# Mutating a helical minibinder against ribosome-binding factor A

The target was bacterial ribosome-binding factor A: MKKRADRVSQLLRQIISEAITFRWKHPHAQQITVQQVKVTDNIRSAKVYVGIMGEEVTKAEALEGLQDAVGFFKNEISQQTKLQFMPELKFIYDDTLDHADRINNLLNSIKK

The starting binder had 83 residues: SEEERRGYAGLQFIERQLRQILAKGELNDADEQAVEDLEFKFNIIKRPLAGAGPRIQRFARRVQRLLEELNRMIRERRARLNQ

In silico complex, binder last:
């Protein structure tokens, strides 16, 4: 029924989210949610979609920090599961989920 | 412990976000996605803290009740949109 890629995606979402919450040392770690992980069918690439709450500079710093910490997250994955291949990780911020917040922030900046 | 401190901070973040969504009264698709993502994070936090002290347990129960209310609102919204 479910492809191996889907099972790996769910596992990686759990591992990465746990690592962000409890072990990754970054000032914005708690403002990050892991929305979805999309793993290719051959398990060689993983796109990690994240939500980041805060101002635009906070979002940029958090995303940069996540991408700089790919090695840390790969180590977390290797310690918690036995994948034959460690997928390439790419963290992606998807701003579709906070469109209302973006519109409100723009309106507030115009009112100044 | 460090785990409890970080778990507590995570619960605080989740509560703040859920209360902001709840205060809107009317949810959109982005709000539903945010609730799902926050519930996922809550479940990540809750399991390692199952043995934590009563303060953290009471806080986790408060977040659980917020999630239950928001999930009920989401189900009602989806039922209306399917009409």
């Amino acid at each position: 029924m479910k492809k191996r890629a889907d099972r790996v995606s769910q596992l990686l979402r759990q591992i990465i989210s746990e690592a962000i919450t409890f072990r990754w040392k970054h000032p914005h770690a708690q403002q990050i949610t892991v929305q979805q992980v999309k793993v290719t069918d051959n398990i060689r690439s993983a796109k990690v979609y994240v939500g980041i709450m805060g101002e635009e500079v906070t979002k940029a710093e958090a995303l940069e920090g996540l991408q700089d910490a790919v090695g840390f997250f790969k180590n977390e994955i290797s310690q918690q599961t036995k994948l034959q291949f460690m997928p390439e990780l790419k963290f992606i911020y998807d701003d579709t989920l906070d469109h209302a917040d973006r519109i409100n922030n723009l309106l507030n900046s115009i009112k100044k | 412990s460090e785990e409890e401190r970080r778990g507590y901070a995570g619960l605080q973040f989740i509560e703040r976000q859920l209360r902001q969504i709840l205060a809107k009264g009317e949810l959109n698709d982005a709000d539903e996605q945010a609730v799902e993502d926050l519930e996922f994070k809550f479940n990540i936090i809750k399991r390692p803290l199952a043995g934590a002290g009563p303060r953290i347990q009471r806080f986790a129960r408060r977040v659980q009740r917020l999630l239950e209310e928001l999930n009920r609102m989401i189900r009602e919204r989806r039922a209306r949109l399917n009409q």

The binder laid its first two helices across a largely helical site. From helix 1, Arg6 reached the target's backbone around Ile20 to Trp24, while Phe13 rested against the target's Gln30, Gln31 and Met53. Helix 2 ran from the target's Leu97, past the strand carrying Thr33 and Gln35, and along the helix from Arg13 to Phe22.

All structures and binding outcomes here were computed, and none was measured. Each variant was made from the best design up to that point, called the parent.

## 1. Lys41 to Arg

Lys41, on binder helix 2, hydrogen-bonded to the target's Thr21 and Gln30. Compared with the parent, Arg here produced equivalent predicted binding. It gave up Thr21 but bonded to the target's Gln30 and Thr33 and the backbone of Gln30 and Ile32. One set of polar contacts apparently paid for the other, and Lys stayed.

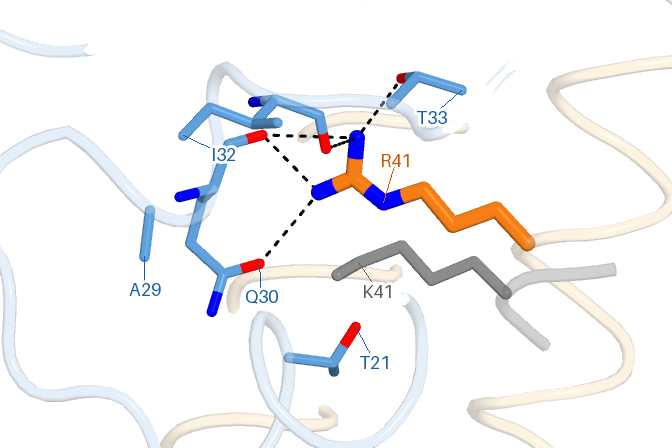
Binder Lys41 (gray) to Arg (orange), with target Thr21, Gln30, Ile32 and Thr33 in blue. Throughout, dashed lines are the polar contacts of just the one model drawn; a bond that most other predictions lack is treated as absent in the text.

## 2. Lys41 to Tyr

The same lysine, with its bonds to target Thr21 and Gln30, next became an aromatic residue. I'd call this a heavy loser for predicted binding. The binder could not be placed reliably, so there were no new contacts to read. A rigid, neutral ring may be a poor substitute for a flexible, charged donor among these polar groups.

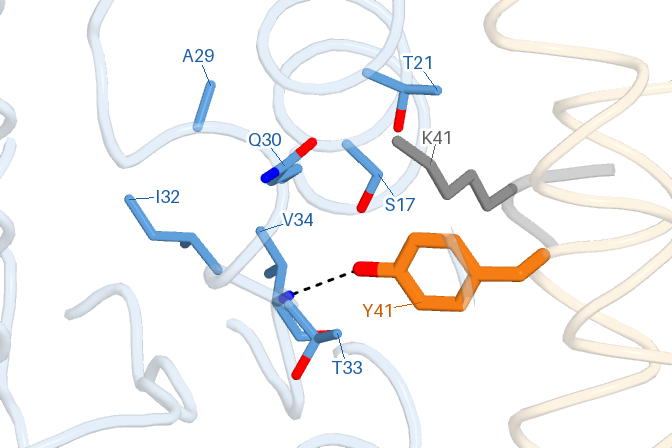
Binder Lys41 to Tyr, with target Ser17, Thr21, Gln30 and Thr33.

## 3. Gln17 to Arg

Gln17, on binder helix 1, lay against the target's Met53. After the mutation to Arg, the binder was predicted to bind much as before. Arg kept that contact, probably because either side chain can offer methylene groups to a methionine. The parent was unchanged.

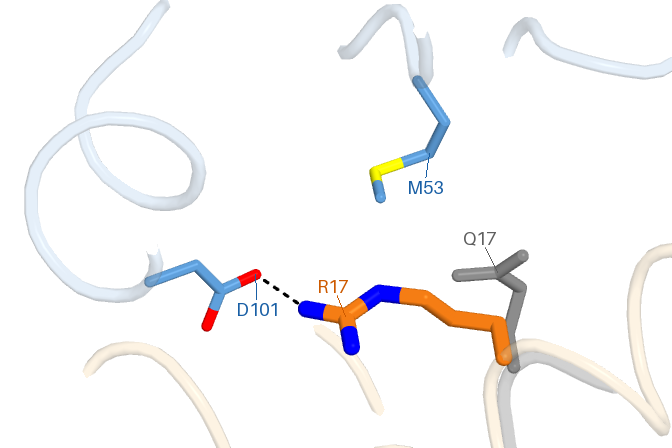
Binder Gln17 to Arg, with target Met53 and Asp101.

## 4. Gln33 to Gly

Gln33, early in binder helix 2, touched the target's Leu97. Replacing it with Gly produced far looser predicted binding than the parent's, with no dependable model of the complex. Glycine removes the side chain and also favors a flexible backbone, so the cost may have come from a less stable helix as well as lost packing.

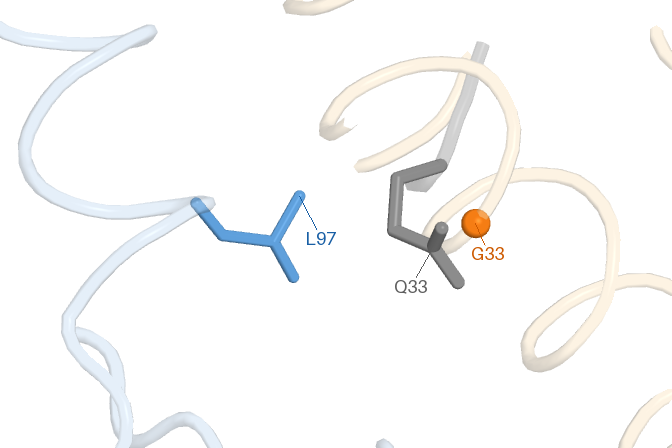
Binder Gln33 to Gly, with target Leu97.

## 5. Glu3 to Trp, Gly7 to Leu and Lys41 to Ser

On binder helix 1, Glu3 leaned on the target's Phe22 and Gly7 only grazed it. On helix 2, Lys41 bonded to target Thr21 and Gln30. I'd call this trio a loser by a wide computed margin, and its placement was uncertain. Ser is probably too short to make the lysine's bonds, but added bulk near Phe22 could also have been responsible.

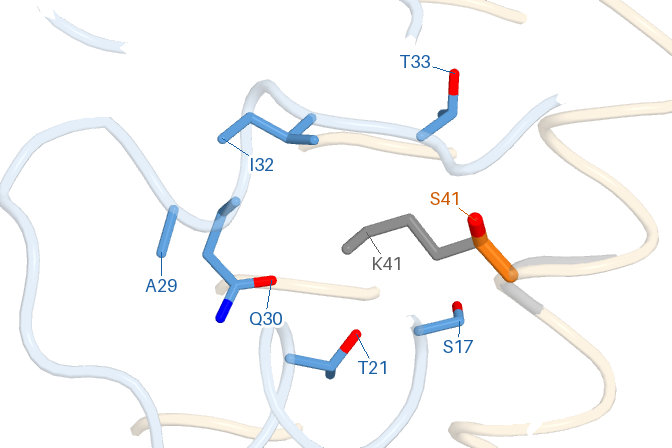
Binder Lys41 to Ser, superposed on the parent's pose, with target Thr21, Gln30 and Thr33.

## 6. Ile45 to Tyr

Ile45, on binder helix 2, nestled against the target's Thr21 and Phe22. With Tyr there, the binder was expected to bind much more loosely, and no trustworthy arrangement emerged. I suspect that a spot suited to a compact aliphatic group had no room for a long ring with a polar tip.

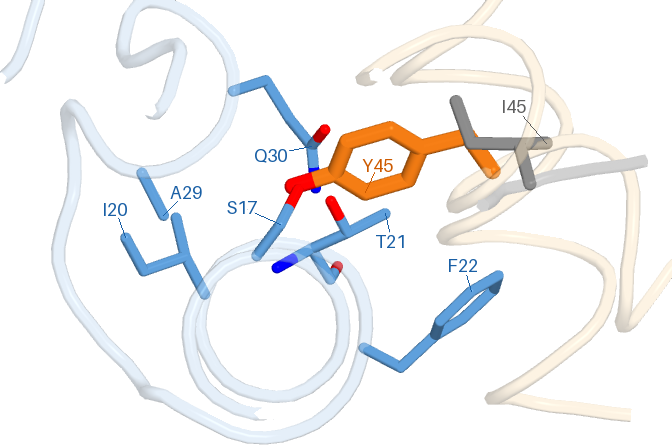
Binder Ile45 to Tyr, superposed on the parent's pose, with target Ile20, Thr21 and Phe22.

## 7. Arg6 to Met

The binder's Arg6 hydrogen-bonded to the backbone of target Ile20, Thr21, Phe22 and Trp24, and lay against Phe22. Met in its place gave far weaker modelled binding than the parent, without a well-defined complex. Carbonyl oxygens are exposed where a helix ends, and a guanidinium group caps them well. Met retains much of the length but cannot donate those bonds, which plausibly explains the loss.

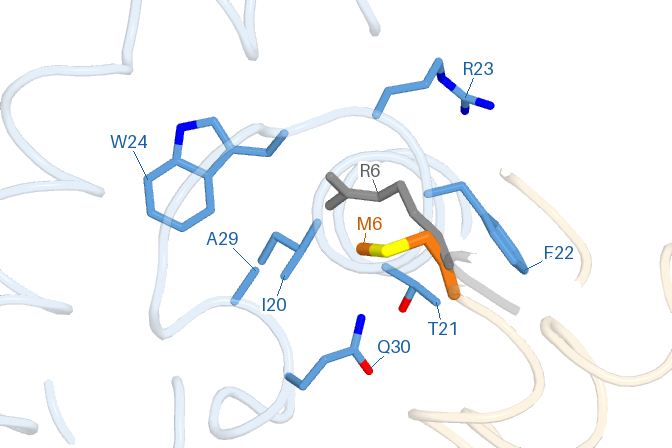
Binder Arg6 to Met, with target Ile20, Thr21, Phe22 and Trp24.

## 8. Ala9 to Ser

Ala9, on binder helix 1, just brushed the target's Gln30. I'd call Ser here a winner for predicted binding, and this variant became the parent. Ser9 was still only at the fringe of Gln30, and the binder's Arg6 lost its bond to the backbone of target Phe22. The contacts do not explain the gain.

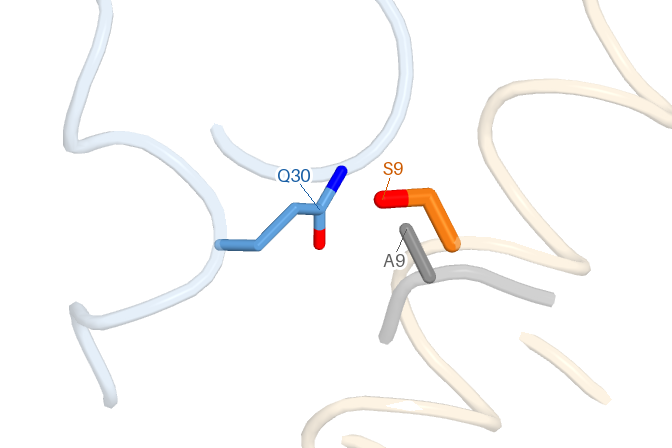
Binder Ala9 to Ser, with target Gln30.

## 9. Gln33 to Ile, Ala34 to Leu and Phe40 to Met

In the new parent's helix 2, Gln33 and Ala34 made only glancing contact with target Gln35 and Met53, respectively, while Phe40 covered target Arg13, Gln14 and Ser17. After these mutations, the binder was predicted to hold on far more loosely.

Ile33 and Leu34 both reached target Leu97, Leu34 also met Met53, and Met40 turned to target Thr33. The binder gained contacts with the target's Ala100, Asp101 and Asn104, but its losses included the bond from Lys41 to target Thr21. The new packing may have come at the expense of the grip on the Arg13 helix, though no single mutation can be blamed.

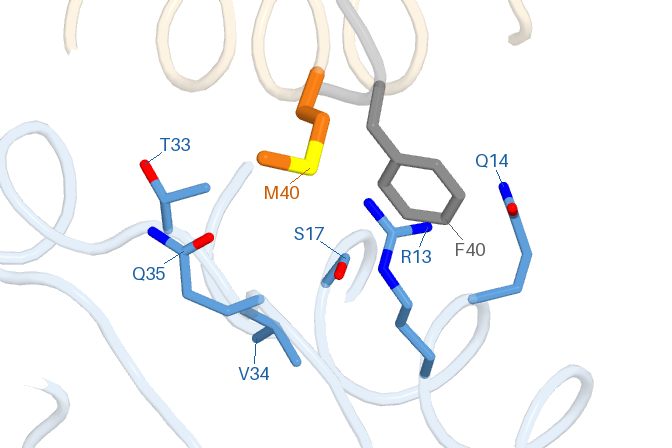
Binder Phe40 to Met, with target Arg13, Gln14, Ser17 and Thr33.

## 10. Arg6 to Ser

The parent's Arg6 bonded to the backbone of target Ile20, Thr21 and Trp24. By comparison, Ser produced much looser computed binding. It still touched target Phe22 but made none of those bonds, presumably for lack of reach. A new salt bridge between binder Arg47 and target Glu18 did not make up the difference.

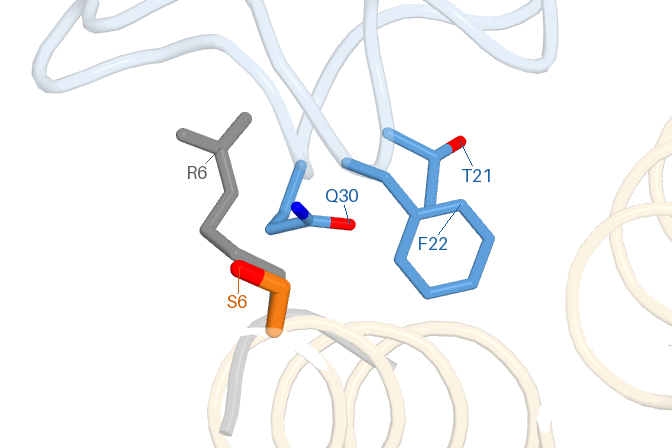
Binder Arg6 to Ser, with the parent superposed on the new pose, beside target Thr21, Phe22 and Gln30.

## 11. Arg6 to Tyr, Ser9 to Ala and Ala34 to Leu

This variant replaced the binder's capping Arg6, reverted Ser9 beside target Gln30, and enlarged Ala34 at the edge of target Met53. On the prediction, I'd call it a severe loser, with no reliable docking geometry. Losing the arginine is the likeliest cause given the single mutations there, although the other changes may have contributed.

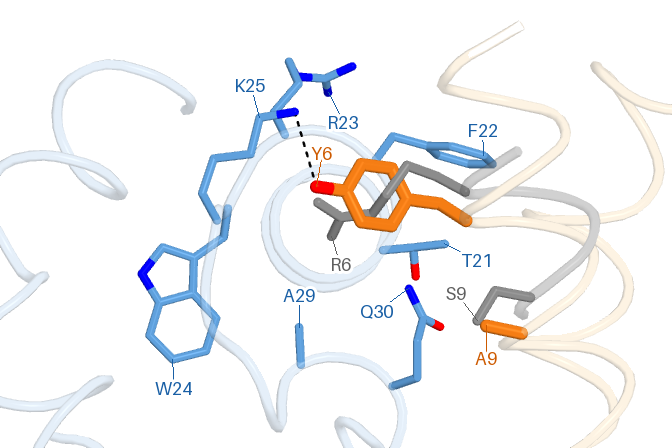
Binder Arg6 to Tyr and Ser9 to Ala, with target Thr21, Phe22, Trp24 and Gln30.

## 12. Arg6 to Glu

This mutation reversed the charge of binder Arg6, which lay on target Phe22 and bonded to the nearby backbone. Afterward, the binder was expected to bind far more weakly. Glu kept the Phe22 contact and formed a salt bridge with target Lys25, but the backbone bonds were gone. A carboxylate cannot donate to carbonyls, and the ion pair seems to have been poor compensation.

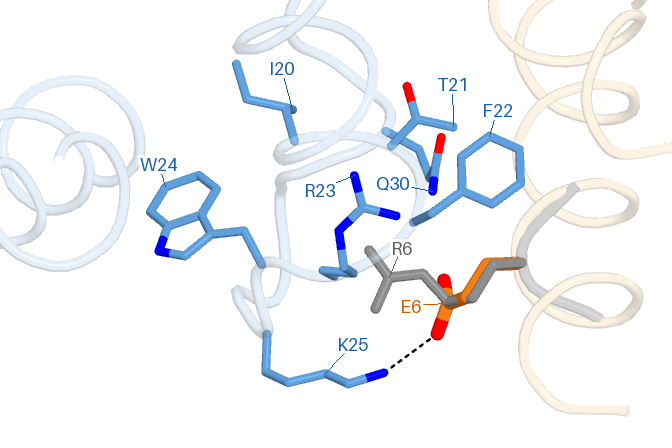
Binder Arg6 to Glu, with target Thr21, Phe22, Trp24 and Lys25.

## 13. Ala60 to Leu

Ala60 sat on binder helix 3 and had no consistent contact with the target. Leu there produced tighter predicted binding than the parent and was carried forward with Ser9. It made no lasting contact either, so the interface offers no explanation. It might have improved packing within the binder's own fold, but that is conjecture.

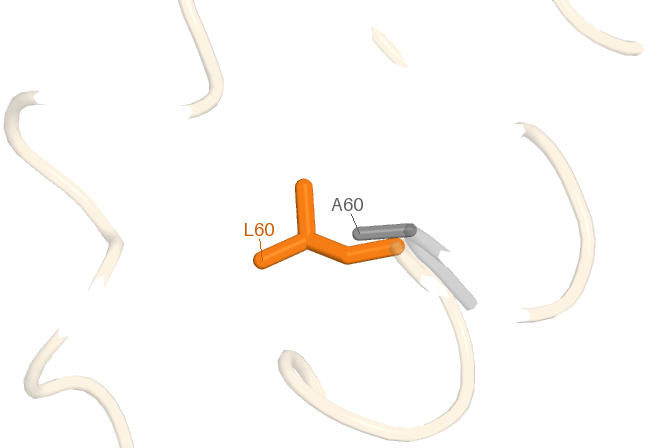
Binder Ala60 to Leu, with no target residue near enough to show.

## 14. Glu3 to Asp, Arg6 to Asn and Phe40 to Met

The binder's Glu3 and Arg6 both touched target Phe22, and Arg6 now added a backbone-mediated bond with target Gln30 to its capping bonds. Binder Phe40 lay over target Arg13, Gln14 and Ser17. I'd call the combination a major loser in modelled binding.

Asp3 and Asn6 stayed on Phe22, but Asn bonded only to that residue's backbone, and Met40 again moved to target Thr33. Binder Ile44 and Ile45 lost touch with target Gln14 and Phe22, respectively. Both capping and packing appear to have suffered, and their costs cannot be separated.

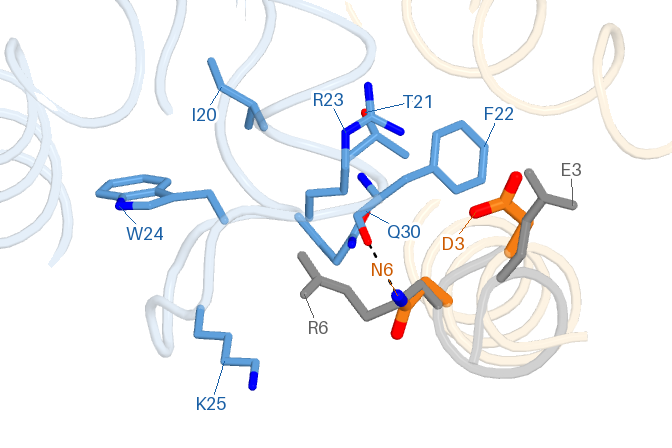
Binder Arg6 to Asn and Glu3 to Asp, with target Ile20, Thr21, Phe22 and Trp24.

## 15. Arg6 to Trp

Here an indole replaced the binder guanidinium that capped target Ile20, Thr21 and Trp24. After the mutation, predicted binding was far looser and the binder's position was unresolved. Trp might pack against target Phe22, but its neutral ring NH probably cannot stand in for arginine's spread of donors.

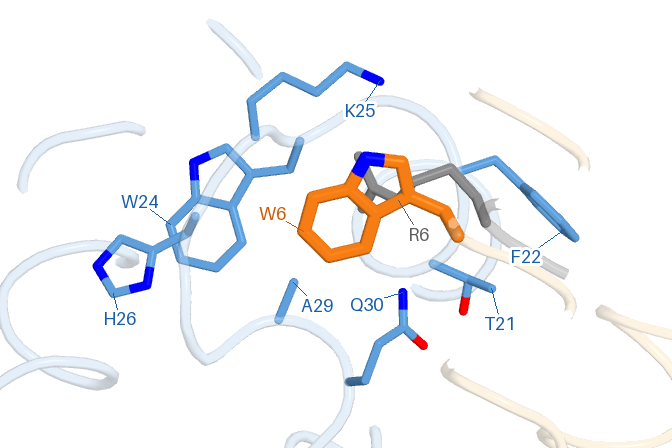
Binder Arg6 to Trp, with target Thr21, Phe22, Trp24 and Lys25.

## 16. Gln33 to Phe, Asp37 to Leu and Pro48 to Arg

Along binder helix 2, Gln33 skimmed target Gln35, and Pro48 rested on target Phe22. Between them, Asp37 formed a salt bridge with target Arg13, touched Thr33 and hydrogen-bonded to Gln35. Together the mutations produced tighter predicted binding than the parent, and all were carried forward.

Phe33 packed against target Gln35, Thr96 and Leu97, and Leu37 against Gln35 and Met53. Arg48 kept the Phe22 contact and paired with target Glu18, despite lying near the like-charged Arg23. Broader nonpolar packing and the new salt bridge may have outweighed the loss of the aspartate's polar contacts, and removing a proline may have helped the helix. No mutation was tested alone, so the credit belongs to the set.

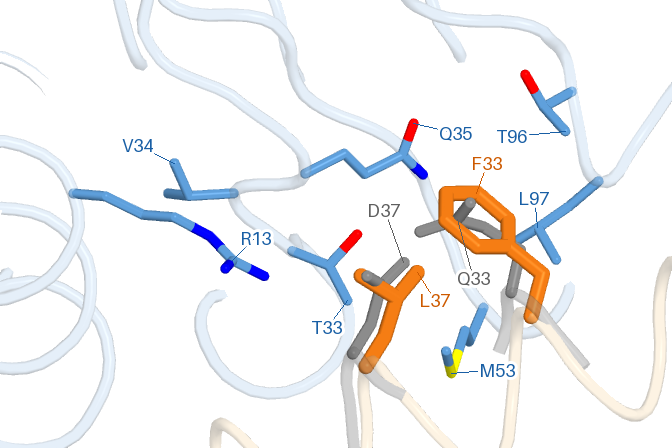
Binder Asp37 to Leu and Gln33 to Phe, with target Arg13, Gln35, Met53, Thr96 and Leu97.

## 17. Glu3 to Val, Leu37 to Tyr and Ile45 to Trp

In the parent, Glu3 touched target Phe22, Leu37 met target Gln35 and Met53, and Ile45 sat on target Thr21 and Phe22. I'd call this set a large predicted loser, and it gave no credible binding mode. Crowding by Trp45 would fit the earlier result with Tyr there, but the other mutations cannot be cleared.

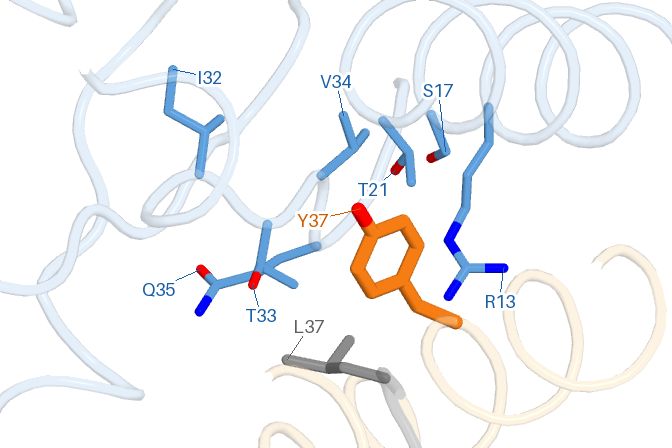
Binder Leu37 to Tyr, with target Arg13, Thr33, Val34 and Gln35.

## 18. Arg6 to Tyr, Leu38 to Val and Ile44 to Ser

Besides the capping Arg6, this variant changed binder Leu38, which touched target Met53, and binder Ile44, which lay on target Ser17 and Glu18. It was predicted to bind much more loosely and could not be positioned with confidence. It probably lost both the cap and some helix 2 packing, and the parent was retained.

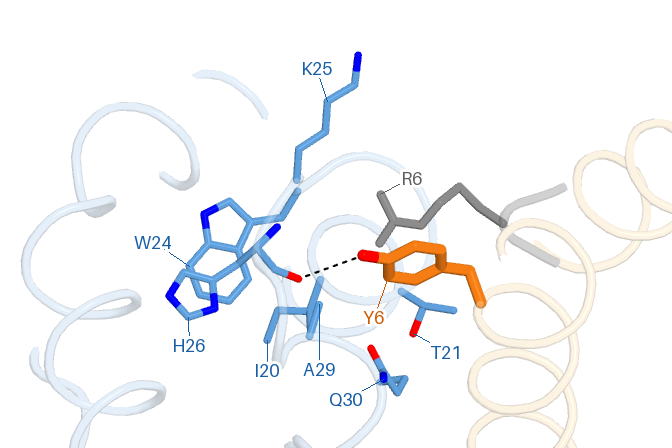
Binder Arg6 to Tyr, with target Ile20, Thr21, Trp24 and Gln30.

## What the target wants from a binder

The best design was variant 16: SEEERRGYSGLQFIERQLRQILAKGELNDADEFAVELLEFKFNIIKRRLAGAGPRIQRFLRRVQRLLEELNRMIRERRARLNQ

It carried Ala9 to Ser, Gln33 to Phe, Asp37 to Leu, Pro48 to Arg and Ala60 to Leu. Its predicted binding was far better than the starting binder's, and its interface was modelled with confidence.

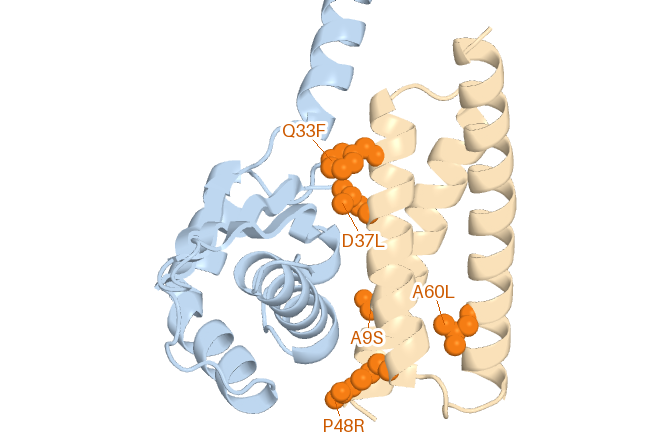
The final complex, with the target pale blue, the binder pale orange and the side chains changed from the start as orange spheres.

Above all, the predictions favor Arg at binder position 6, donating hydrogen bonds to the target's backbone at Ile20, Thr21 and Trp24. They also favor a long, positively charged donor at position 41, either Lys or Arg, beside target Gln30. Around these polar anchors, the best model kept nonpolar packing: binder Phe13 on target Gln30, Gln31 and Met53, and binder Phe40, Ile44 and Ile45 along the target's helix from Arg13 to Phe22.

Binder Phe33, Leu37 and Arg48 were favored as a group, placing hydrophobic side chains toward target Met53 and Leu97 and a positive charge by Glu18. Binder Ser9 and Leu60 each helped for reasons the contacts did not reveal.

The predictions argue against replacing the binder's Arg6, putting Gly at position 33, or putting Tyr at 41 or 45. Met at 40 is also suspect, though it appeared only alongside other mutations. New contacts elsewhere did not rescue variants that gave up the backbone cap.